Q: The target is the plasmid replication, integration and excision activator from Nocardia.

Target sequence: MATENEYDRRKDPRYPVPFPDHFHAGLLQLGEVRPDNEYTGDPNRPGPQKRDPVTGQPVWKISVTDPGESNPRRASFEVFLLSDTEPVPPSEEIRPGVRWIELTGMTISPRIAGQGEYKYLSRTIRATGYAQPPTSPRSSGSSGQKSA

Starting nanobody, numbered sequentially: QVQLVESGGGLVQAGGSLRLSCAASGFTISDYDMAWFRRAPGKEREFVAAIIEIIDKAYYADSVKGRFTISRDHAKNTVSLQMNSLRPEDTAVYYCAAIPISRLFGEDPEDYAYWGQGTRVTVSA

Computed backbone of the complex, before any changes:
Amino acid sequence: MATENEYDRRKDPRYPVPFPDHFHAGLLQLGEVRPDNEYTGDPNRPGPQKRDPVTGQPVWKISVTDPGESNPRRASFEVFLLSDTEPVPPSEEIRPGVRWIELTGMTISPRIAGQGEYKYLSRTIRATGYAQPPTSPRSSGSSGQKSA
Amino acid sequence: QVQLVESGGGLVQAGGSLRLSCAASGFTISDYDMAWFRRAPGKEREFVAAIIEIIDKAYYADSVKGRFTISRDHAKNTVSLQMNSLRPEDTAVYYCAAIPISRLFGEDPEDYAYWGQGTRVTVSA
């Protein structure tokens, strides 16, 4: 039997992009990391966690806001994290449920979405984890000085 | 016990101005992103403006940009919409809406957790 609709990975490329090149004003995470689950038709009964067809890893998702974006339709969206275990953001919350993040292993997959004459450019953002924030030792000395 | 109460609607001539106010109770607006939507007769609710708490940034629908200004007053726990250069097509019921700062904001009314009952604005030709 011929398989006529095999997915061709060359039609869904993933382009690496350094985080600061894309999110020049940083990125805010809203809420918690959540598993990206298969839809069962019943929102009260999520399916099994999706696996990325390229890496085989479990897929997680986070909600984010891009403070550098001026268009409200593009300012707040979901990002997908590819990780064998639940990613843990390393930064502290600046408000309940809000924290600055940086992402490692980030890729962008451009997509043409819509139908016919209503096609438009879309994108999917994936990453493999969080970047550790730069260590920024406080210049104020602690009272307990240690020898170097 | 969350409540949003809009006020300041009324009848105004085209080219005129109105200022809407939304008083919040049961929560502090500093924990929420606040937005205004409107529903014109025979139409669906449409996004008008939002102010995003954590980045202190306002967003506007294209149809109102340059004419409307969203603002907030943390001390009074209110959000306001200053509407200038009003046109007959601005005639609608205006709603205040809120979503926690920990949630996605957007132009889709379905994303917002809390709503007021609305205030009517009529702009005569």

A: All structures here are predicted, and the binding outcomes are computed from them rather than measured.

Q: What does S30T+I101V do in the nanobody?

A: S30 in CDR1 makes a backbone hydrogen bond to target R95, and I101 in CDR3 rests against target R95 and V98. Predicted affinity falls sharply. T30 keeps the bond, but V101 reaches only V98, and binder F105 loses its backbone hydrogen bond to target S76. The shorter valine may be responsible, though neither replacement is isolated.

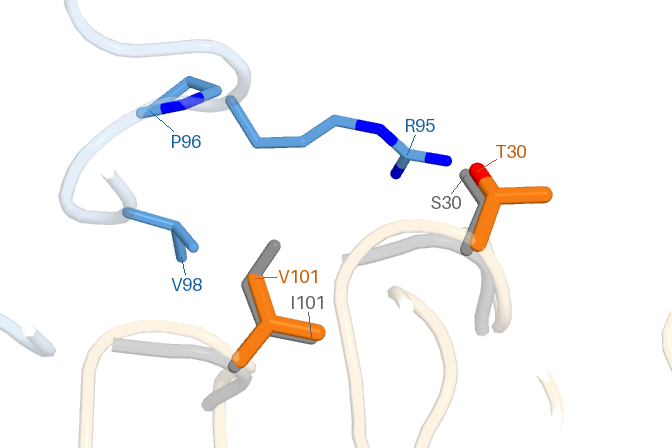
S30T+I101V near target R95, P96 and V98, with old side chains gray, new ones orange and target residues blue. Only one of the repeated predictions is pictured each time, with dashes for its possible hydrogen bonds; the discussion ignores those that don't recur across predictions.

Q: What about I101L alone?

A: The parent, still the starting design, meets target R95 and V98 through this isoleucine. Leucine is strongly disfavored by the calculation. No reliable binding pose emerges. The two side chains are equal in size, so shape probably matters here.

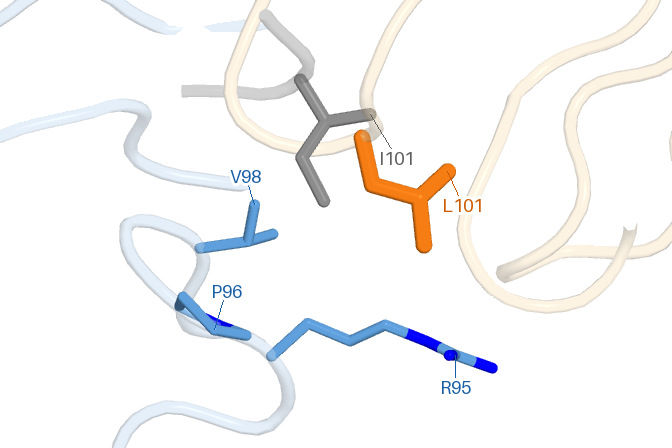
I101L beside target R95, P96 and V98.

Q: And S102P, next along CDR3?

A: S102 touches target G97 and shares a backbone-to-backbone hydrogen bond with target G31. The modelled interaction gets much weaker. The nanobody's placement becomes uncertain, perhaps because proline's ring restricts the loop's backbone.

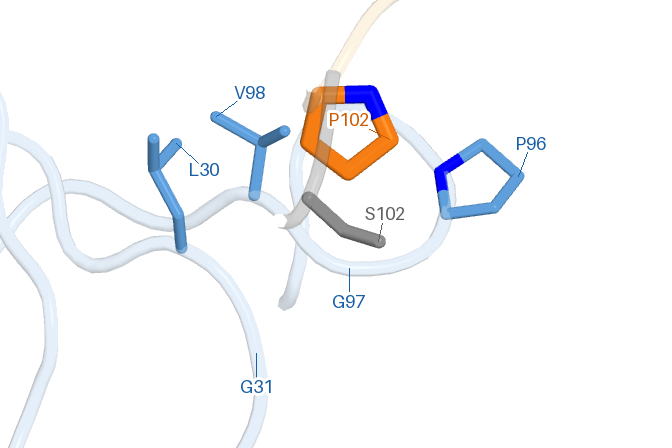
S102P among target L30, G31, G97 and V98.

Q: How does D31I fare?

A: D31 in CDR1 forms a salt bridge with target R95. The predicted effect is strongly negative. There is no dependable pose to inspect, but isoleucine cannot pair with arginine's positive charge, a plausible cause.

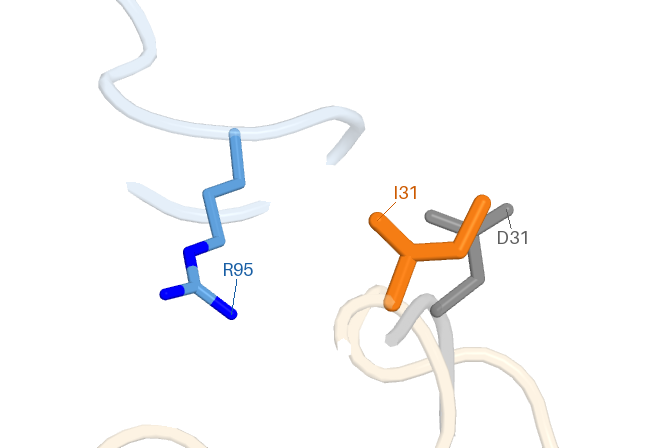
D31I next to target R95.

Q: What happens with D31T+E107Q?

A: Both original residues form salt bridges: D31 with target R95, and E107 in CDR3 with target R73, which it also lies against. Predicted affinity falls steeply. The new contacts cannot be assigned. Both replacements remove a negative charge, and losing the aspartate again may matter, but their shares are unknown.

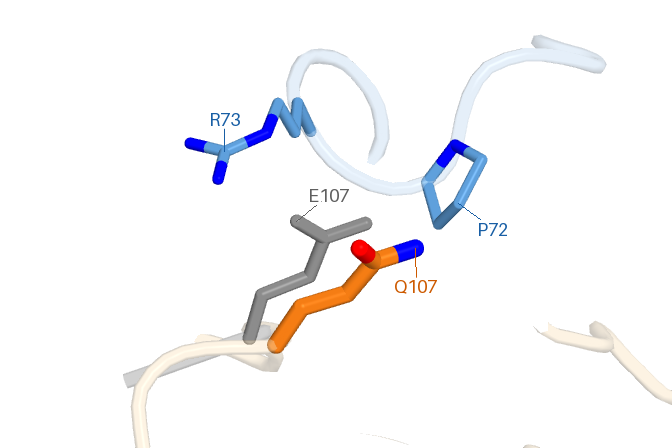
E107Q near target P72 and R73.

Q: What comes of S102F?

A: This replaces the serine that contacts target G31 and G97. The calculation heavily disfavors it. No convincing arrangement appears, and the aromatic ring may be too bulky so near the target's backbone.

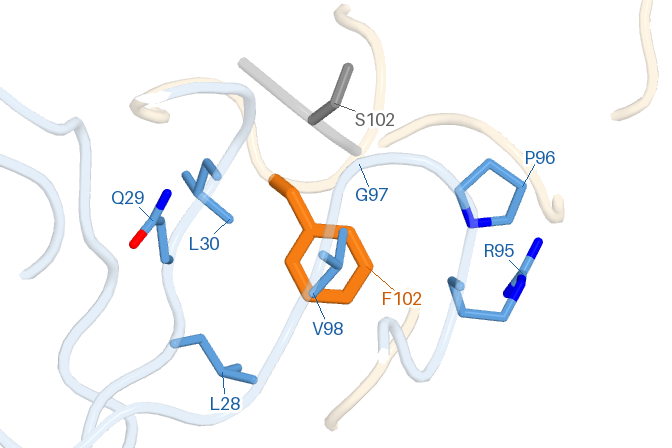
S102F overlaid on the parent's pose, near target L28, L30, G97 and V98.

Q: And S102N?

A: The same serine, beside target G31 and G97, becomes asparagine. Predicted affinity rises, and this variant becomes the parent. N102 still touches G97 but lacks the G31 hydrogen bond, so that bond appears dispensable. A compact polar residue may suit the loop, though the contacts do not explain the gain.

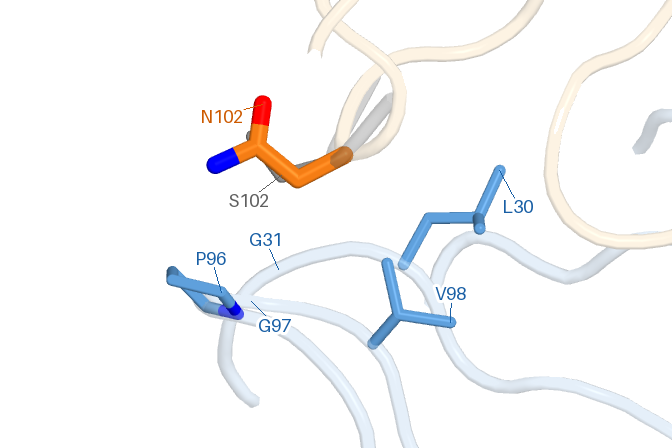
S102N with target L30, G31, G97 and V98.

Q: What does Y59S+F105N do to this parent?

A: Y59 in CDR2 hydrogen-bonds to the backbone of target E69 and lies against S70, P72 and A75. Binder F105 in CDR3 contacts target T65, A75 and S76, with a backbone hydrogen bond to S76. The modelled interaction gets far weaker. No trustworthy pose remains. Removing both rings probably sacrifices considerable packing, but the effects cannot be separated.

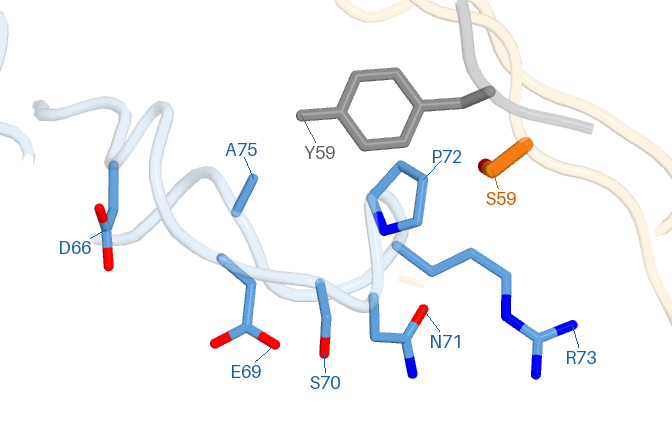
Y59S beside target E69, S70, P72 and A75.

Q: How about Y59M by itself?

A: This exchanges the tyrosine lying along target E69, S70, P72 and A75. Predicted affinity drops a long way. The binding geometry is unresolved. Methionine is hydrophobic but has neither a flat ring nor a hydroxyl, suggesting that greasiness alone is insufficient.

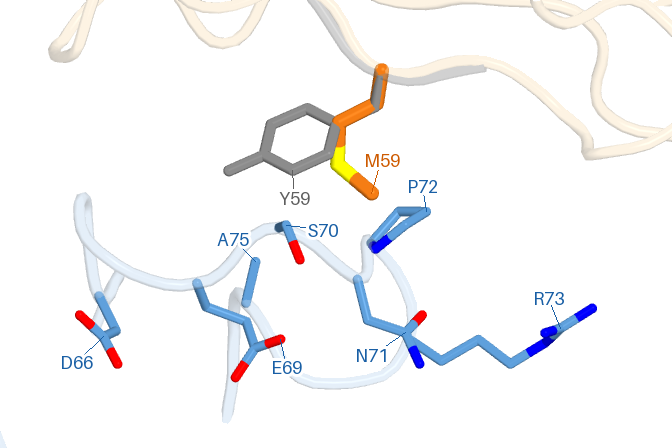
Y59M superimposed on the parent's pose, by target E69, S70, P72 and A75.

Q: What is the effect of Y59K+N102D?

A: In the parent, Y59 lines the target loop around P72, and N102 touches target G97. The pair is strongly disfavored by the calculation. The nanobody has no well-defined placement. Losing the tyrosine could suffice, so this says little about aspartate at binder position 102.

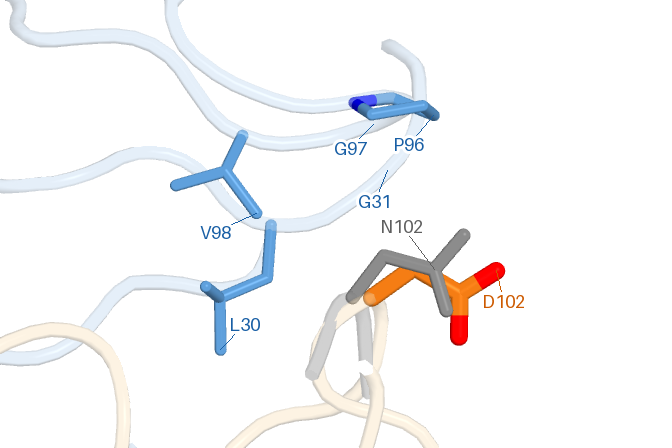
N102D laid onto the parent's pose, near target L30, G31, G97 and V98.

Q: Where does E107V lead?

A: E107 lies against target R73 and forms a salt bridge with it. The modelled interaction gets stronger, and the replacement is carried forward. V107 gives up the charge pairing but touches both P72 and R73 on the target. Nonpolar contact with the proline ring and arginine's carbon chain may be worth more than that salt bridge.

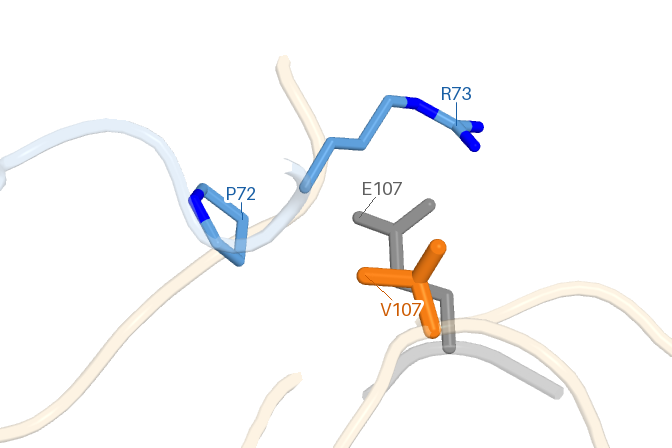
E107V alongside target P72 and R73.

Q: What about S30R+I99Q?

A: S30 has its backbone hydrogen bond to target R95, while I99 in CDR3 makes no consistent contact with the target. The predicted effect is positive, so both replacements join the parent. R30 keeps the bond, Q99 has no lasting contact either, and binder I54 now also reaches target V98. The loops may settle differently, but neither replacement can be credited alone.

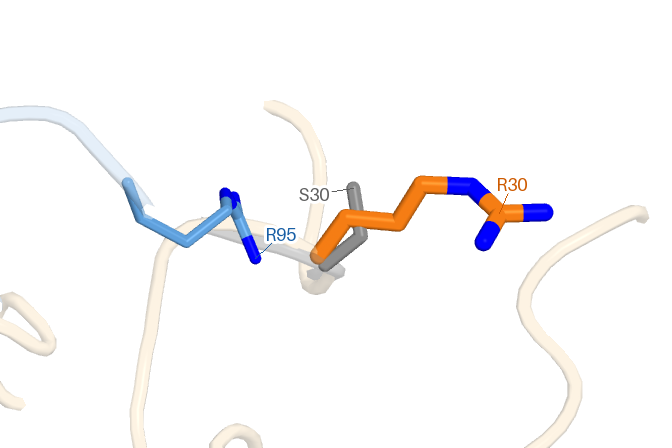
S30R beside target R95.

Q: How does I52L turn out?

A: I52 in CDR2 has no persistent contact with the target. Predicted affinity falls, and the parent stays. L52 only grazes target T65, while binder F105 loses T65 and gains target P72. Binder N102 adds a backbone hydrogen bond with target G31, and binder D108 a salt bridge with target R73. Leucine may displace F105 at a cost these additions do not repay.

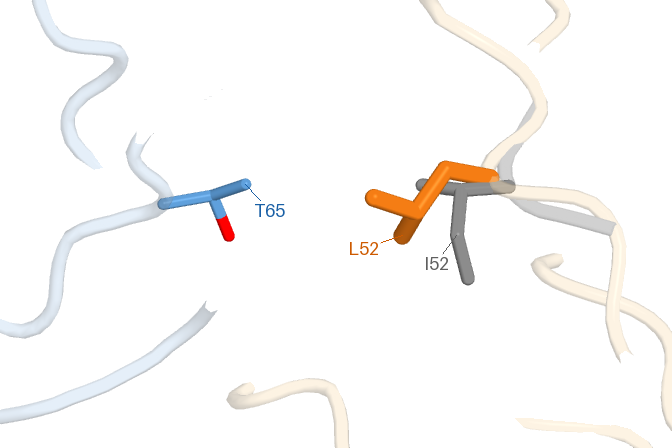
I52L near target T65.

Q: And L104F?

A: L104 in CDR3 sits against the target's strand residues S63, S76 and F77. The modelled interaction becomes much weaker. F104 retains S76 and F77 but loses S63, while binder F47 picks up target P72. The larger, flatter side chain probably fits these strands less well.

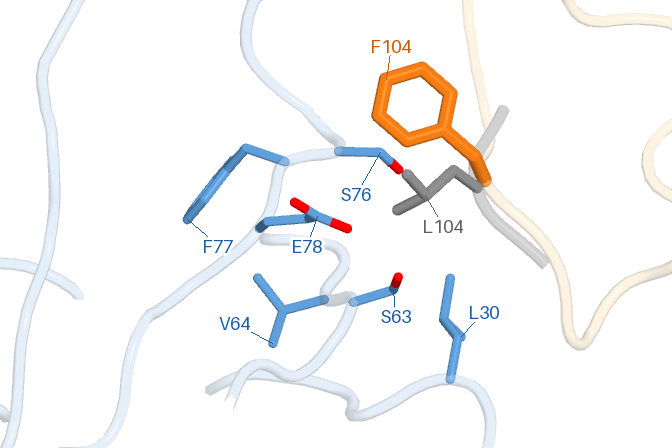
L104F with target S63, S76 and F77.

Q: What does Y59Q do?

A: The parent's tyrosine bonds to the backbone of target E69 and covers S70, P72 and A75. The predicted effect is large and negative. No credible pose results. Glutamine can donate hydrogen bonds, but presumably cannot match the ring's reach and packing.

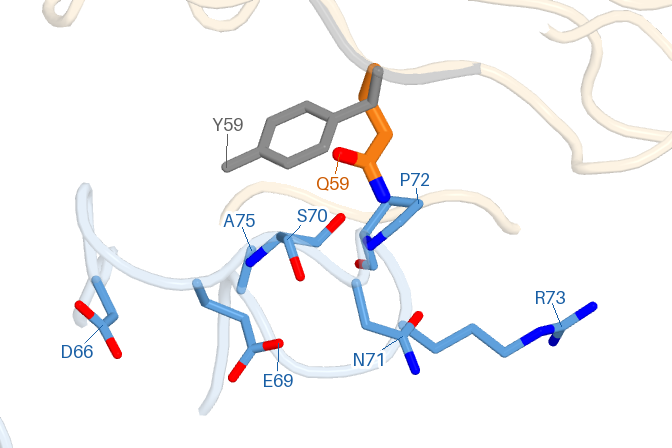
Y59Q placed on the parent's pose, beside target E69, S70, P72 and A75.

Q: Which design comes out best overall?

A: The one carrying S30R+I99Q+S102N+E107V. Its predicted affinity is far above the starting design's, and its interface is modelled with confidence.

Its sequence: QVQLVESGGGLVQAGGSLRLSCAASGFTIRDYDMAWFRRAPGKEREFVAAIIEIIDKAYYADSVKGRFTISRDHAKNTVSLQMNSLRPEDTAVYYCAAQPINRLFGVDPEDYAYWGQGTRVTVSA

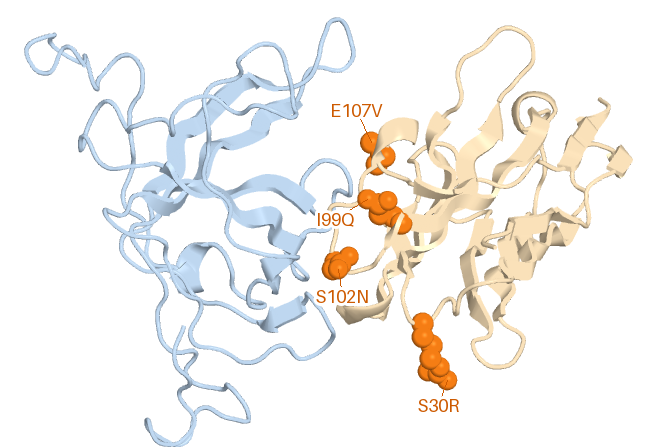
The whole complex, with the target pale blue, the nanobody pale orange and the side chains of S30R+I99Q+S102N+E107V as orange spheres.

Q: What does this target want from a binder?

A: Around target R95 and V98, the predictions favor a negative charge at binder position 31, a backbone hydrogen bond from position 30, and aliphatic packing from I54 and I101. Beside target G97, they prefer asparagine at binder position 102.

Along the target loop from P67 to R73, they favor tyrosine at binder position 59 and valine over glutamate at 107. Binder I55 and K57 also contact this loop, though neither is varied. The target's strands are met by binder L104, where leucine is preferred, and by the ring and backbone of F105.

The calculations argue against removing the binder's D31 charge or Y59 ring, and against leucine at 52 or 101, proline or phenylalanine at 102, and phenylalanine at 104. They suggest judging each salt bridge in its setting, and valuing fit over added bulk.